# Designing a helical minibinder against a DUF3077 protein

A helical protein surface that mixes greasy side chains with charged and polar ones poses a chemical trade-off. A binder can gain by shielding the nonpolar groups from water, but any polar group it covers needs a new partner. The target here, a DUF3077 domain-containing protein from a Candidatus Competibacteraceae bacterium, presented such a surface to an 85-residue minibinder.

Target sequence: MTDHSNSNPGRKPVAEMPLPPTQEPGCGDLHQARITLEHELGLAQHASRSAVDILQQALYLMQQIESGNKPTKLLSTVADHIRSALALLDNEVTRD

Starting binder sequence: MSRKIRRFKEIIKAISSVLIPELDALIPEYQKPESGDKESGGESEGANEKPKKKPISRLEKIFETAISMLRYYQKFLKEERREAR

Here is the predicted structure of the unmutated complex.
Amino acid sequence: MTDHSNSNPGRKPVAEMPLPPTQEPGCGDLHQARITLEHELGLAQHASRSAVDILQQALYLMQQIESGNKPTKLLSTVADHIRSALALLDNEVTRD
Amino acid sequence: MSRKIRRFKEIIKAISSVLIPELDALIPEYQKPESGDKESGGESEGANEKPKKKPISRLEKIFETAISMLRYYQKFLKEERREAR
């Protein structure tokens, strides 16, 4: 947890938007909007990563079922995995 | 919000419209009684049908496409998040 200025080579000052005070009543509002956006994008990133992990598990199970290494009854588990992944992604789609 | 995010969402929705119905149609065919008529002899008799030729291979390709698109989406979100910081 780093709260300031420790940004070594990984940070670009350009990512900050030090908007000159042109017409906004306060630069703090733009800063808060950017923080909120970064947070929302982080939530979407976590949801998308969880969805990919779930879909990869589903793909693995289907491959194992095709090879005969796992029973075909697991296809319903594959379907549940797919539905869970799509539900996570649908949450992000409706988040706007 | 960029139009790229909306296009990704539309693409993912289209893929799910194919994946879910195909899997729902496939599951009952595979869940016929696996303790079927002839348990000896193994899967060649117990399977009786070889639905694995078309439906499973097609689902795997749809899966791989969906995963690739989600990875593009993740990469896009990572860049947007990095720029928002």

Nothing was measured at the bench: the structures were predicted, and every effect was judged by computation. Each variant was made from the best design so far, called the baseline, and compared with it. All edits were in the binder. The starting design could not be placed reliably on the target.

## Along the binder's second helix

The first variant, L59E, put an acid in place of a helix 2 leucine that had no assignable contacts. The modelled interaction got weaker, and the edit was dropped. The binder still had no dependable pose, so no contacts could explain the result.

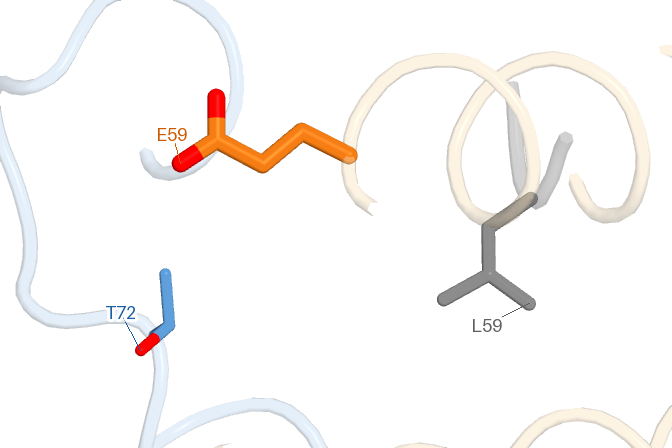
L59E near target T72, with the old binder laid onto the new pose, the old side chain in gray, the new one in orange and the target in blue. These views use one predicted model apiece and draw its polar contacts as dashes; some don't hold up in repeat predictions, and the text doesn't count them.

E60I changed the next position, a glutamate whose partners were equally unknown. This strengthened the modelled interaction, and the variant became the baseline. The binder now had a defined pose, with its I60 against target L59, M62, Q63 and E66. Isoleucine probably suited the leucine and methionine, whereas glutamate would have brought negative charge close to target E66.

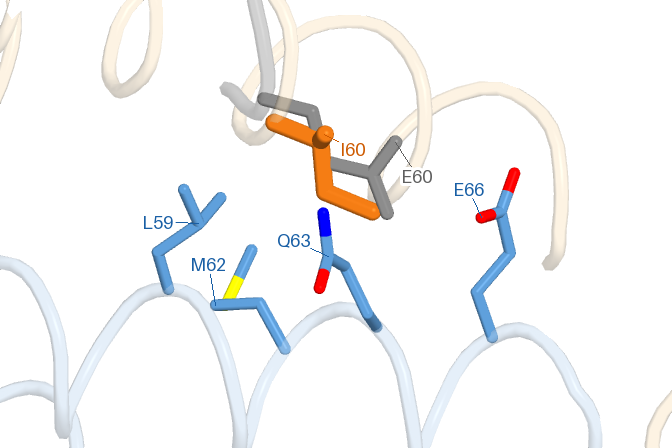
E60I with target L59, M62, Q63 and E66.

K78Q removed the charge from a helix 2 lysine that only grazed target Q45. The modelled interaction was essentially unchanged, so the lysine stayed. Glutamine brushed the same residue, and binder I12 lost touch with target L89. The charge apparently contributed little at this edge.

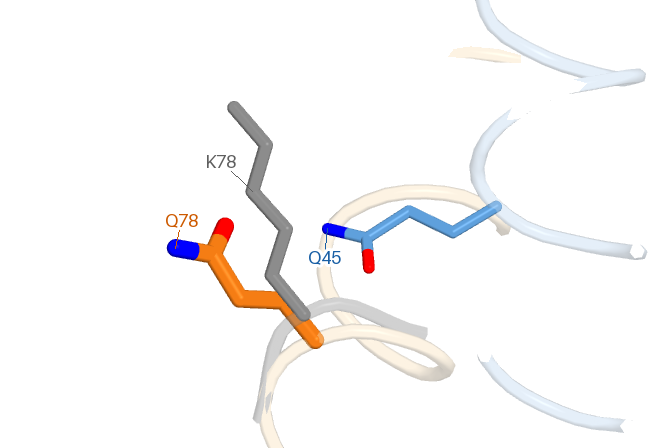
K78Q beside target Q45.

L77M altered the neighboring leucine, which rested on target A44. The modelled interaction weakened, and the edit was discarded. The variant could no longer be positioned with confidence. Methionine is also hydrophobic but reaches farther, and there may have been no room for it opposite the alanine.

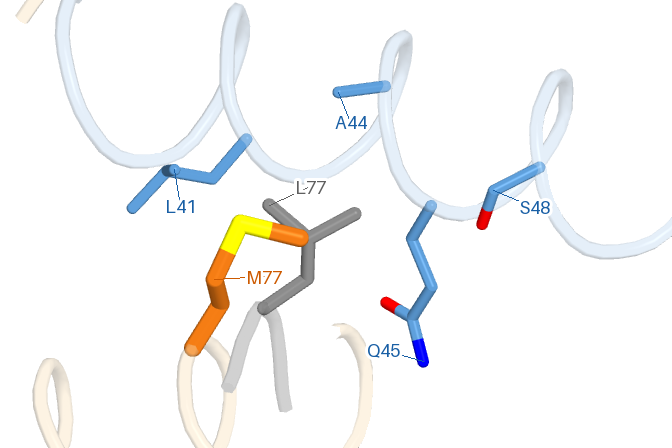
L77M, with the variant laid onto the baseline's pose near target L41, A44, Q45 and S48.

## The paired helices and their ends

The next variant combined I12T, S57N and L59Y. In the baseline, helix 1 residue I12 lay against target L89, while on helix 2, S57 hydrogen-bonded to target E66 and L59 met target M62. The modelled interaction held level, and none of the edits was kept. Threonine and tyrosine retained the old partners, but asparagine only skimmed target E66. Binder F8 gained target E92, while binder I20, L23 and F63 each lost a hydrophobic contact. These positions seemed tolerant, although opposing effects could have cancelled.

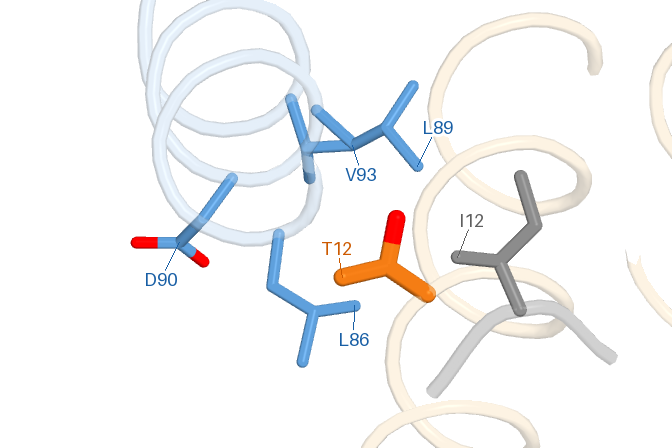
I12T with target L86, L89, D90 and V93.

I60D placed a short acid where isoleucine touched target L59, M62, Q63 and E66. A weaker modelled interaction followed, and isoleucine was retained. The pose became uncertain again. With both glutamate and aspartate faring worse than isoleucine, the likely lesson was that this patch favored a nonpolar side chain over a negative charge.

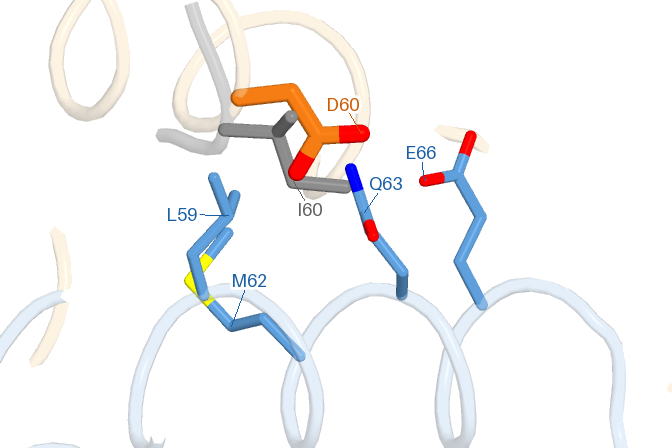
I60D with target L59, M62, Q63 and E66.

A84H enlarged an alanine at the end of helix 2 that sat against target L37 and E38. The modelled interaction got weaker, and the baseline stood. No trustworthy pose remained. A rigid, polar ring may have been hard to accommodate beside the target leucine.

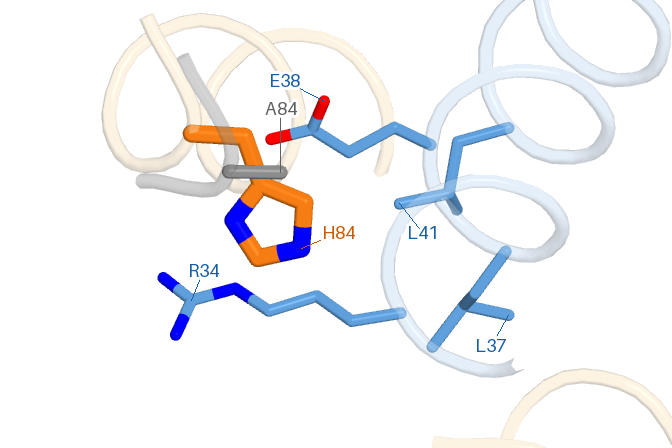
A84H near target R34, L37, E38 and L41.

I12W, I27Q and I67V were made together. Binder I12 had touched target L89, I27 in the same helix had touched target L75, and I67 in helix 2 had spanned target L55, Q56 and L59. There was no appreciable change in the modelled interaction, and the edits were set aside. Tryptophan spread across target L55, L86 and L89, glutamine moved to target S76, and valine kept only target L55. Extra coverage by the large ring may have offset losses elsewhere, but the edits were not tested singly.

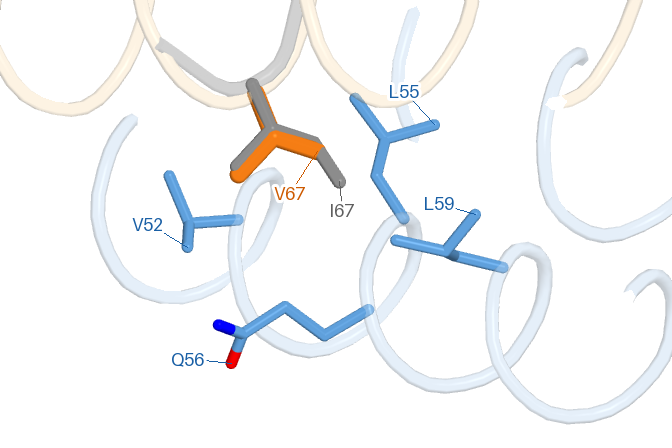
I67V with target V52, L55, Q56 and L59.

I20L was paired with R85Q. The helix 1 isoleucine had contacted target I82 and L86, and the terminal arginine had made a backbone hydrogen bond with target R34. The modelled interaction grew stronger, and both edits entered the baseline. Leucine lay against target A79, I82 and R83, while glutamine leaned on target E38 and hydrogen-bonded to it. Binder I15 also gained target L86, and binder L23 gained target L75. Better seating of helix 1 or the removal of a positive charge near target R34 could each have helped, so neither edit could be credited alone.

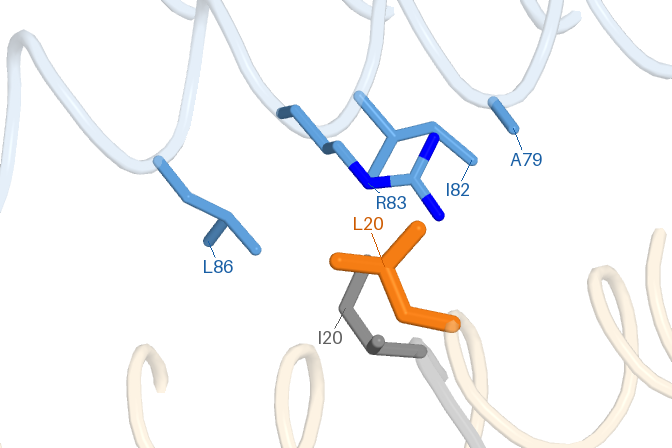
I20L with target A79, I82, R83 and L86.

## The connecting loop and other binder surfaces

K52F in the loop and Y73F in helix 2 changed residues with no consistent target partner. Together they weakened the modelled interaction and were not adopted. Neither phenylalanine found a steady contact. In helix 1, binder I15 lost target L86, L20 lost target A79, and L23 traded target L75 for I82. The effect was presumably indirect, and the contacts did not reveal which edit caused it.

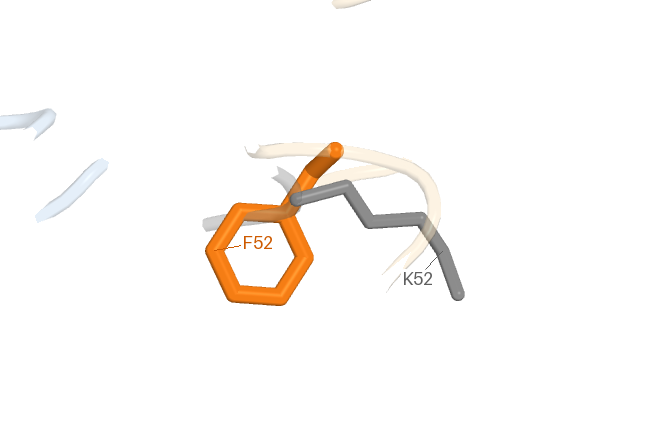
K52F, with no target residue close enough to be drawn.

R3A, near the start of helix 1, and E49R, in the loop, also changed residues without lasting target contacts. The modelled interaction stayed where it was, as did the baseline. The replacements remained clear of the target too, which probably explained why these charges mattered so little.

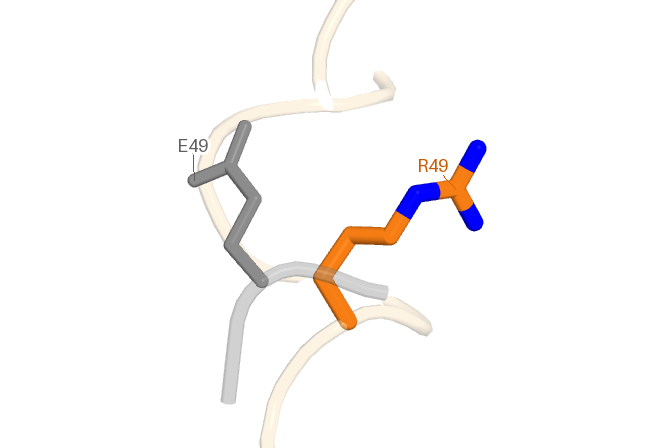
E49R, with no target residue near enough to show.

## Around target M62 and I82

F63S removed a helix 2 aromatic ring that lay among target L55, A58, L59 and I82. The modelled interaction became stronger, and serine was carried forward. It made only light contact with target L59, M62 and I82. Meanwhile binder I12 gained target V93, L19 gained target L86 and L23 gained target I82, although binder F8 and I15 lost hydrophobic contacts. The ring may have acted as a wedge, so that removing it let helix 1 settle differently. A residue with many neighbors was not necessarily a good fit.

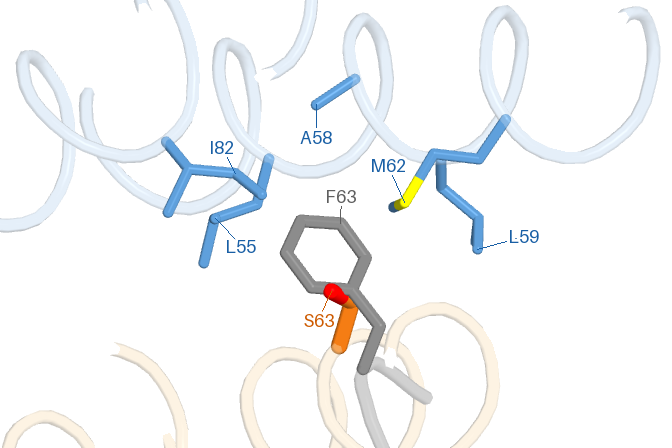
F63S with target L55, A58, L59, M62 and I82.

Another variant joined L23F, S57P and A84L. Binder L23 in helix 1 had rested on target A79, I82 and R83, S57 had hydrogen-bonded to target E66, and A84 had met target L37 and E38. The modelled interaction was far weaker, and the set was rejected. Phenylalanine exchanged target R83 for V78, proline lost the hydrogen bond, and leucine kept the alanine's partners. Binder F8 also came away from target A44, S48 and E92. The new ring or the proline could have disturbed the fit, but this variant could not apportion the loss.

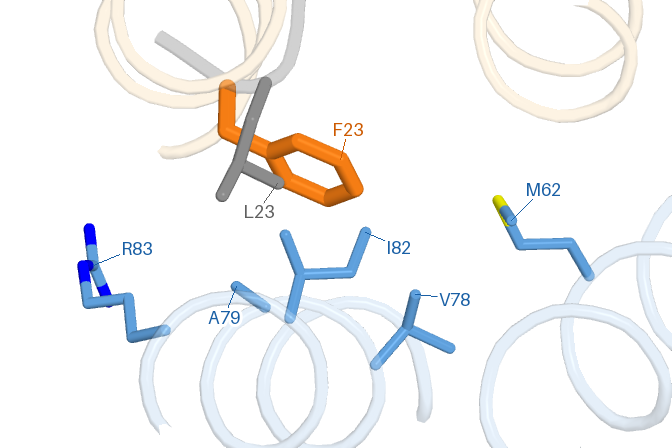
L23F, as part of the combined variant, with target M62, V78, A79, I82 and R83.

L23F was then made alone, again replacing the leucine against target A79, I82 and R83. The modelled interaction weakened, though less severely, and leucine stayed. The ring touched target M62, V78, A79 and I82, while binder L59 lost target I82 and binder F8 lost target A44 and E92. Its bulk probably displaced neighboring side chains. The larger loss in the combined variant suggested a further cost from the accompanying edits.

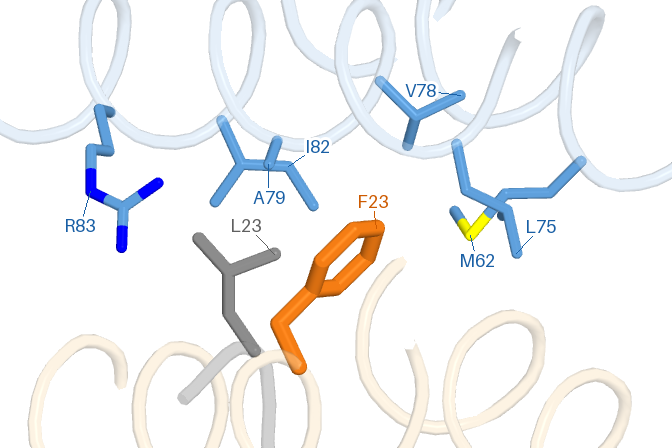
L23F alone, with target M62, L75, V78, A79, I82 and R83.

## The C-terminal end of helix 2

Y73F, L77A and A84L came as a group. Binder Y73 had no regular partner, L77 touched target A44, and A84 touched target L37 and E38. The result was a stronger modelled interaction and a new baseline. Phenylalanine took over target A44, alanine met target Q45, and leucine stayed with target L37 and E38. Binder K4, I67 and L70 gained target L41, V52 and S48, respectively, although binder Q74 lost a hydrogen bond to target S48. Shrinking residue 77 may have let the helix approach more closely, consistent with the poor showing of methionine there. Y73F and A84L had each appeared in a weaker variant, so their value may have depended on context.

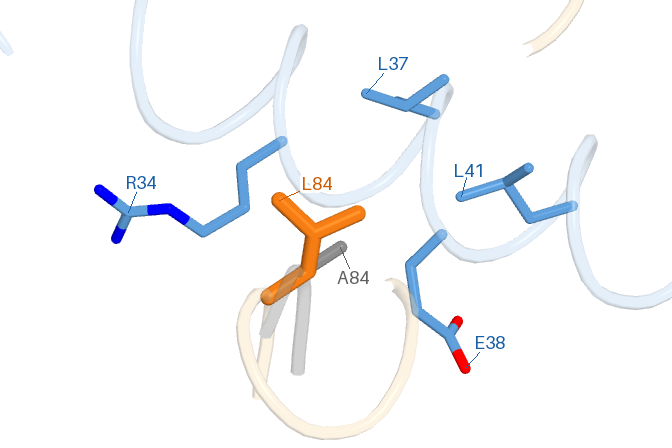
A84L with target R34, L37, E38 and L41.

L84Y replaced the newly installed leucine against target L37 and E38. The modelled interaction got much weaker, and the edit was abandoned. Tyrosine held no stable contact, binder R81 lost target E38, and binder K9 lost its hydrogen bond to the backbone of target V93. New hydrogen bonds to target S48 evidently did not compensate. Taken with histidine, this suggested that position 84 accepted aliphatic side chains more readily than polar rings.

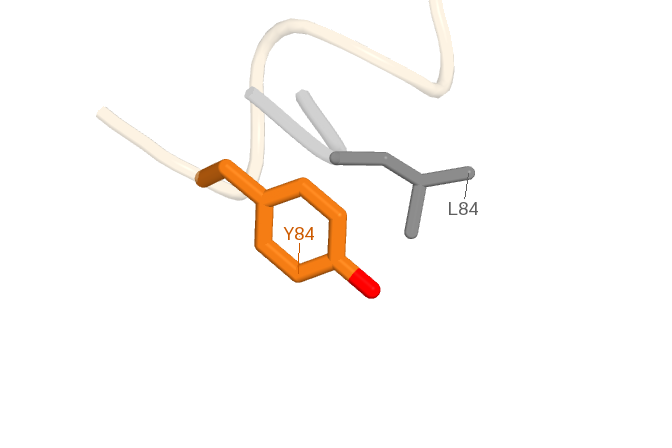
L84Y, with the old binder laid onto the new pose and no target residue within drawing range.

## The patches at target L75 and S48

L26V, Y30H and I56V trimmed a cluster at the opposite end of the interface. Binder L26 in helix 1 had touched target L75, loop residue Y30 had touched target T72 and L75, and I56 in helix 2 had touched target M62, I65 and E66. The modelled interaction was about as strong as before, so the baseline was kept. Binder V26 still reached target L75, V56 met target M62 and L75, and histidine had no steady partner. The valines may have preserved enough nonpolar cover for this rim.

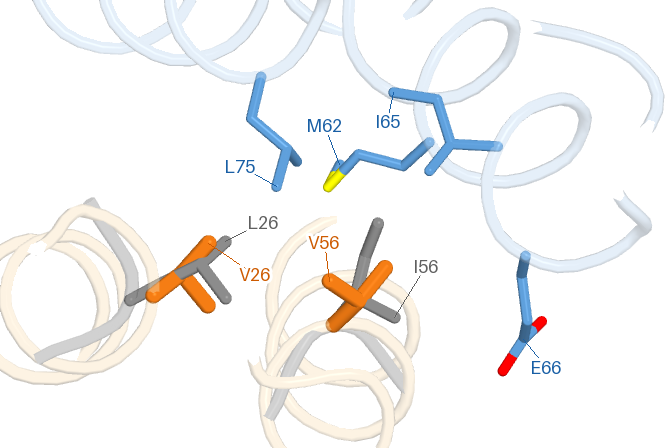
I56V and L26V with target M62, I65, E66 and L75.

L70H introduced a polar ring where a helix 2 leucine sat against target S48, V52 and L89. This made the modelled interaction weaker, and it was not kept. Histidine retained those neighbors and added hydrogen bonds with target S48, but binder L19 lost target L86 and binder K9 lost its bond to target V93. The added bonds probably did not repay the cost of burying a polar group between valine and leucine.

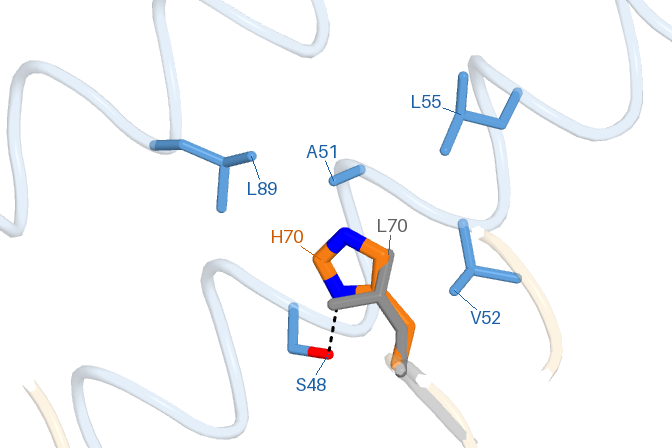
L70H with target S48, A51, V52, L55 and L89.

K78M swapped the lysine at the fringe of target Q45 for a nonpolar chain. The modelled interaction hardly moved, and lysine remained. Methionine made the same glancing contact, while binder F8, L70 and Q74 rearranged around target S48. As with glutamine, the position seemed too peripheral for its chemistry to matter.

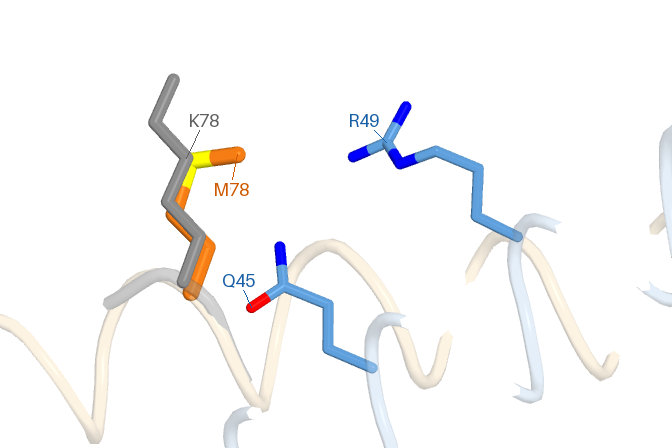
K78M beside target Q45 and R49.

## The assembled interface

The best design overall carried I20L, E60I, F63S, Y73F, L77A, A84L and R85Q. Its modelled interaction was far stronger than that of the starting design, and its interface was predicted with confidence.

Final binder sequence: MSRKIRRFKEIIKAISSVLLPELDALIPEYQKPESGDKESGGESEGANEKPKKKPISRLIKISETAISMLRYFQKFAKEERRELQ

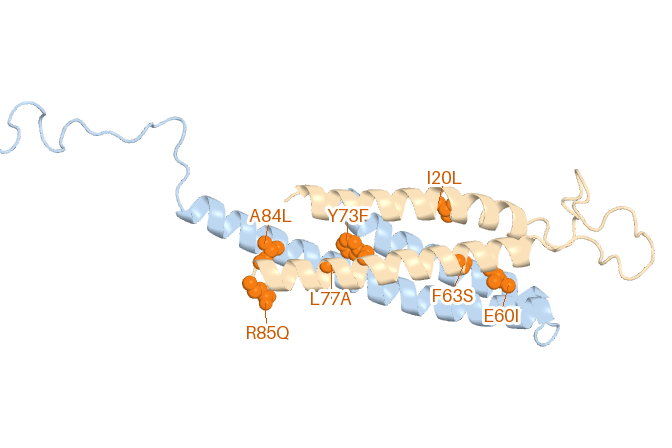
The final complex, with the target in pale blue, the binder in pale orange and side chains that differ from the start as orange spheres.

## What the target wants

The predictions favored a long hydrophobic face built from both binder helices. The clearest requirements were isoleucine rather than an acid at binder position 60, facing target L59 and M62, leucine at 23 against target A79 and I82, and leucine at 70 against target V52 and L89. Small serine was preferred to phenylalanine at 63. Toward target L37 through Q45, the favored binder combination was F73, A77 and L84.

Polar contacts bordered this face in the final model. Binder D24 and R81 formed salt bridges with target R83 and E38, and binder S57, R71 and Q85 hydrogen-bonded to target E66, Q56 and E38, respectively. None of these was tested in isolation.

The predictions disfavored acids at binder positions 59 and 60, aromatic bulk at 23 and 63, methionine at 77, and polar rings at 70 and 84, while position 78 was indifferent to the changes tried. Across the site, they favored side chains that fitted the available space over those that simply touched more of the target.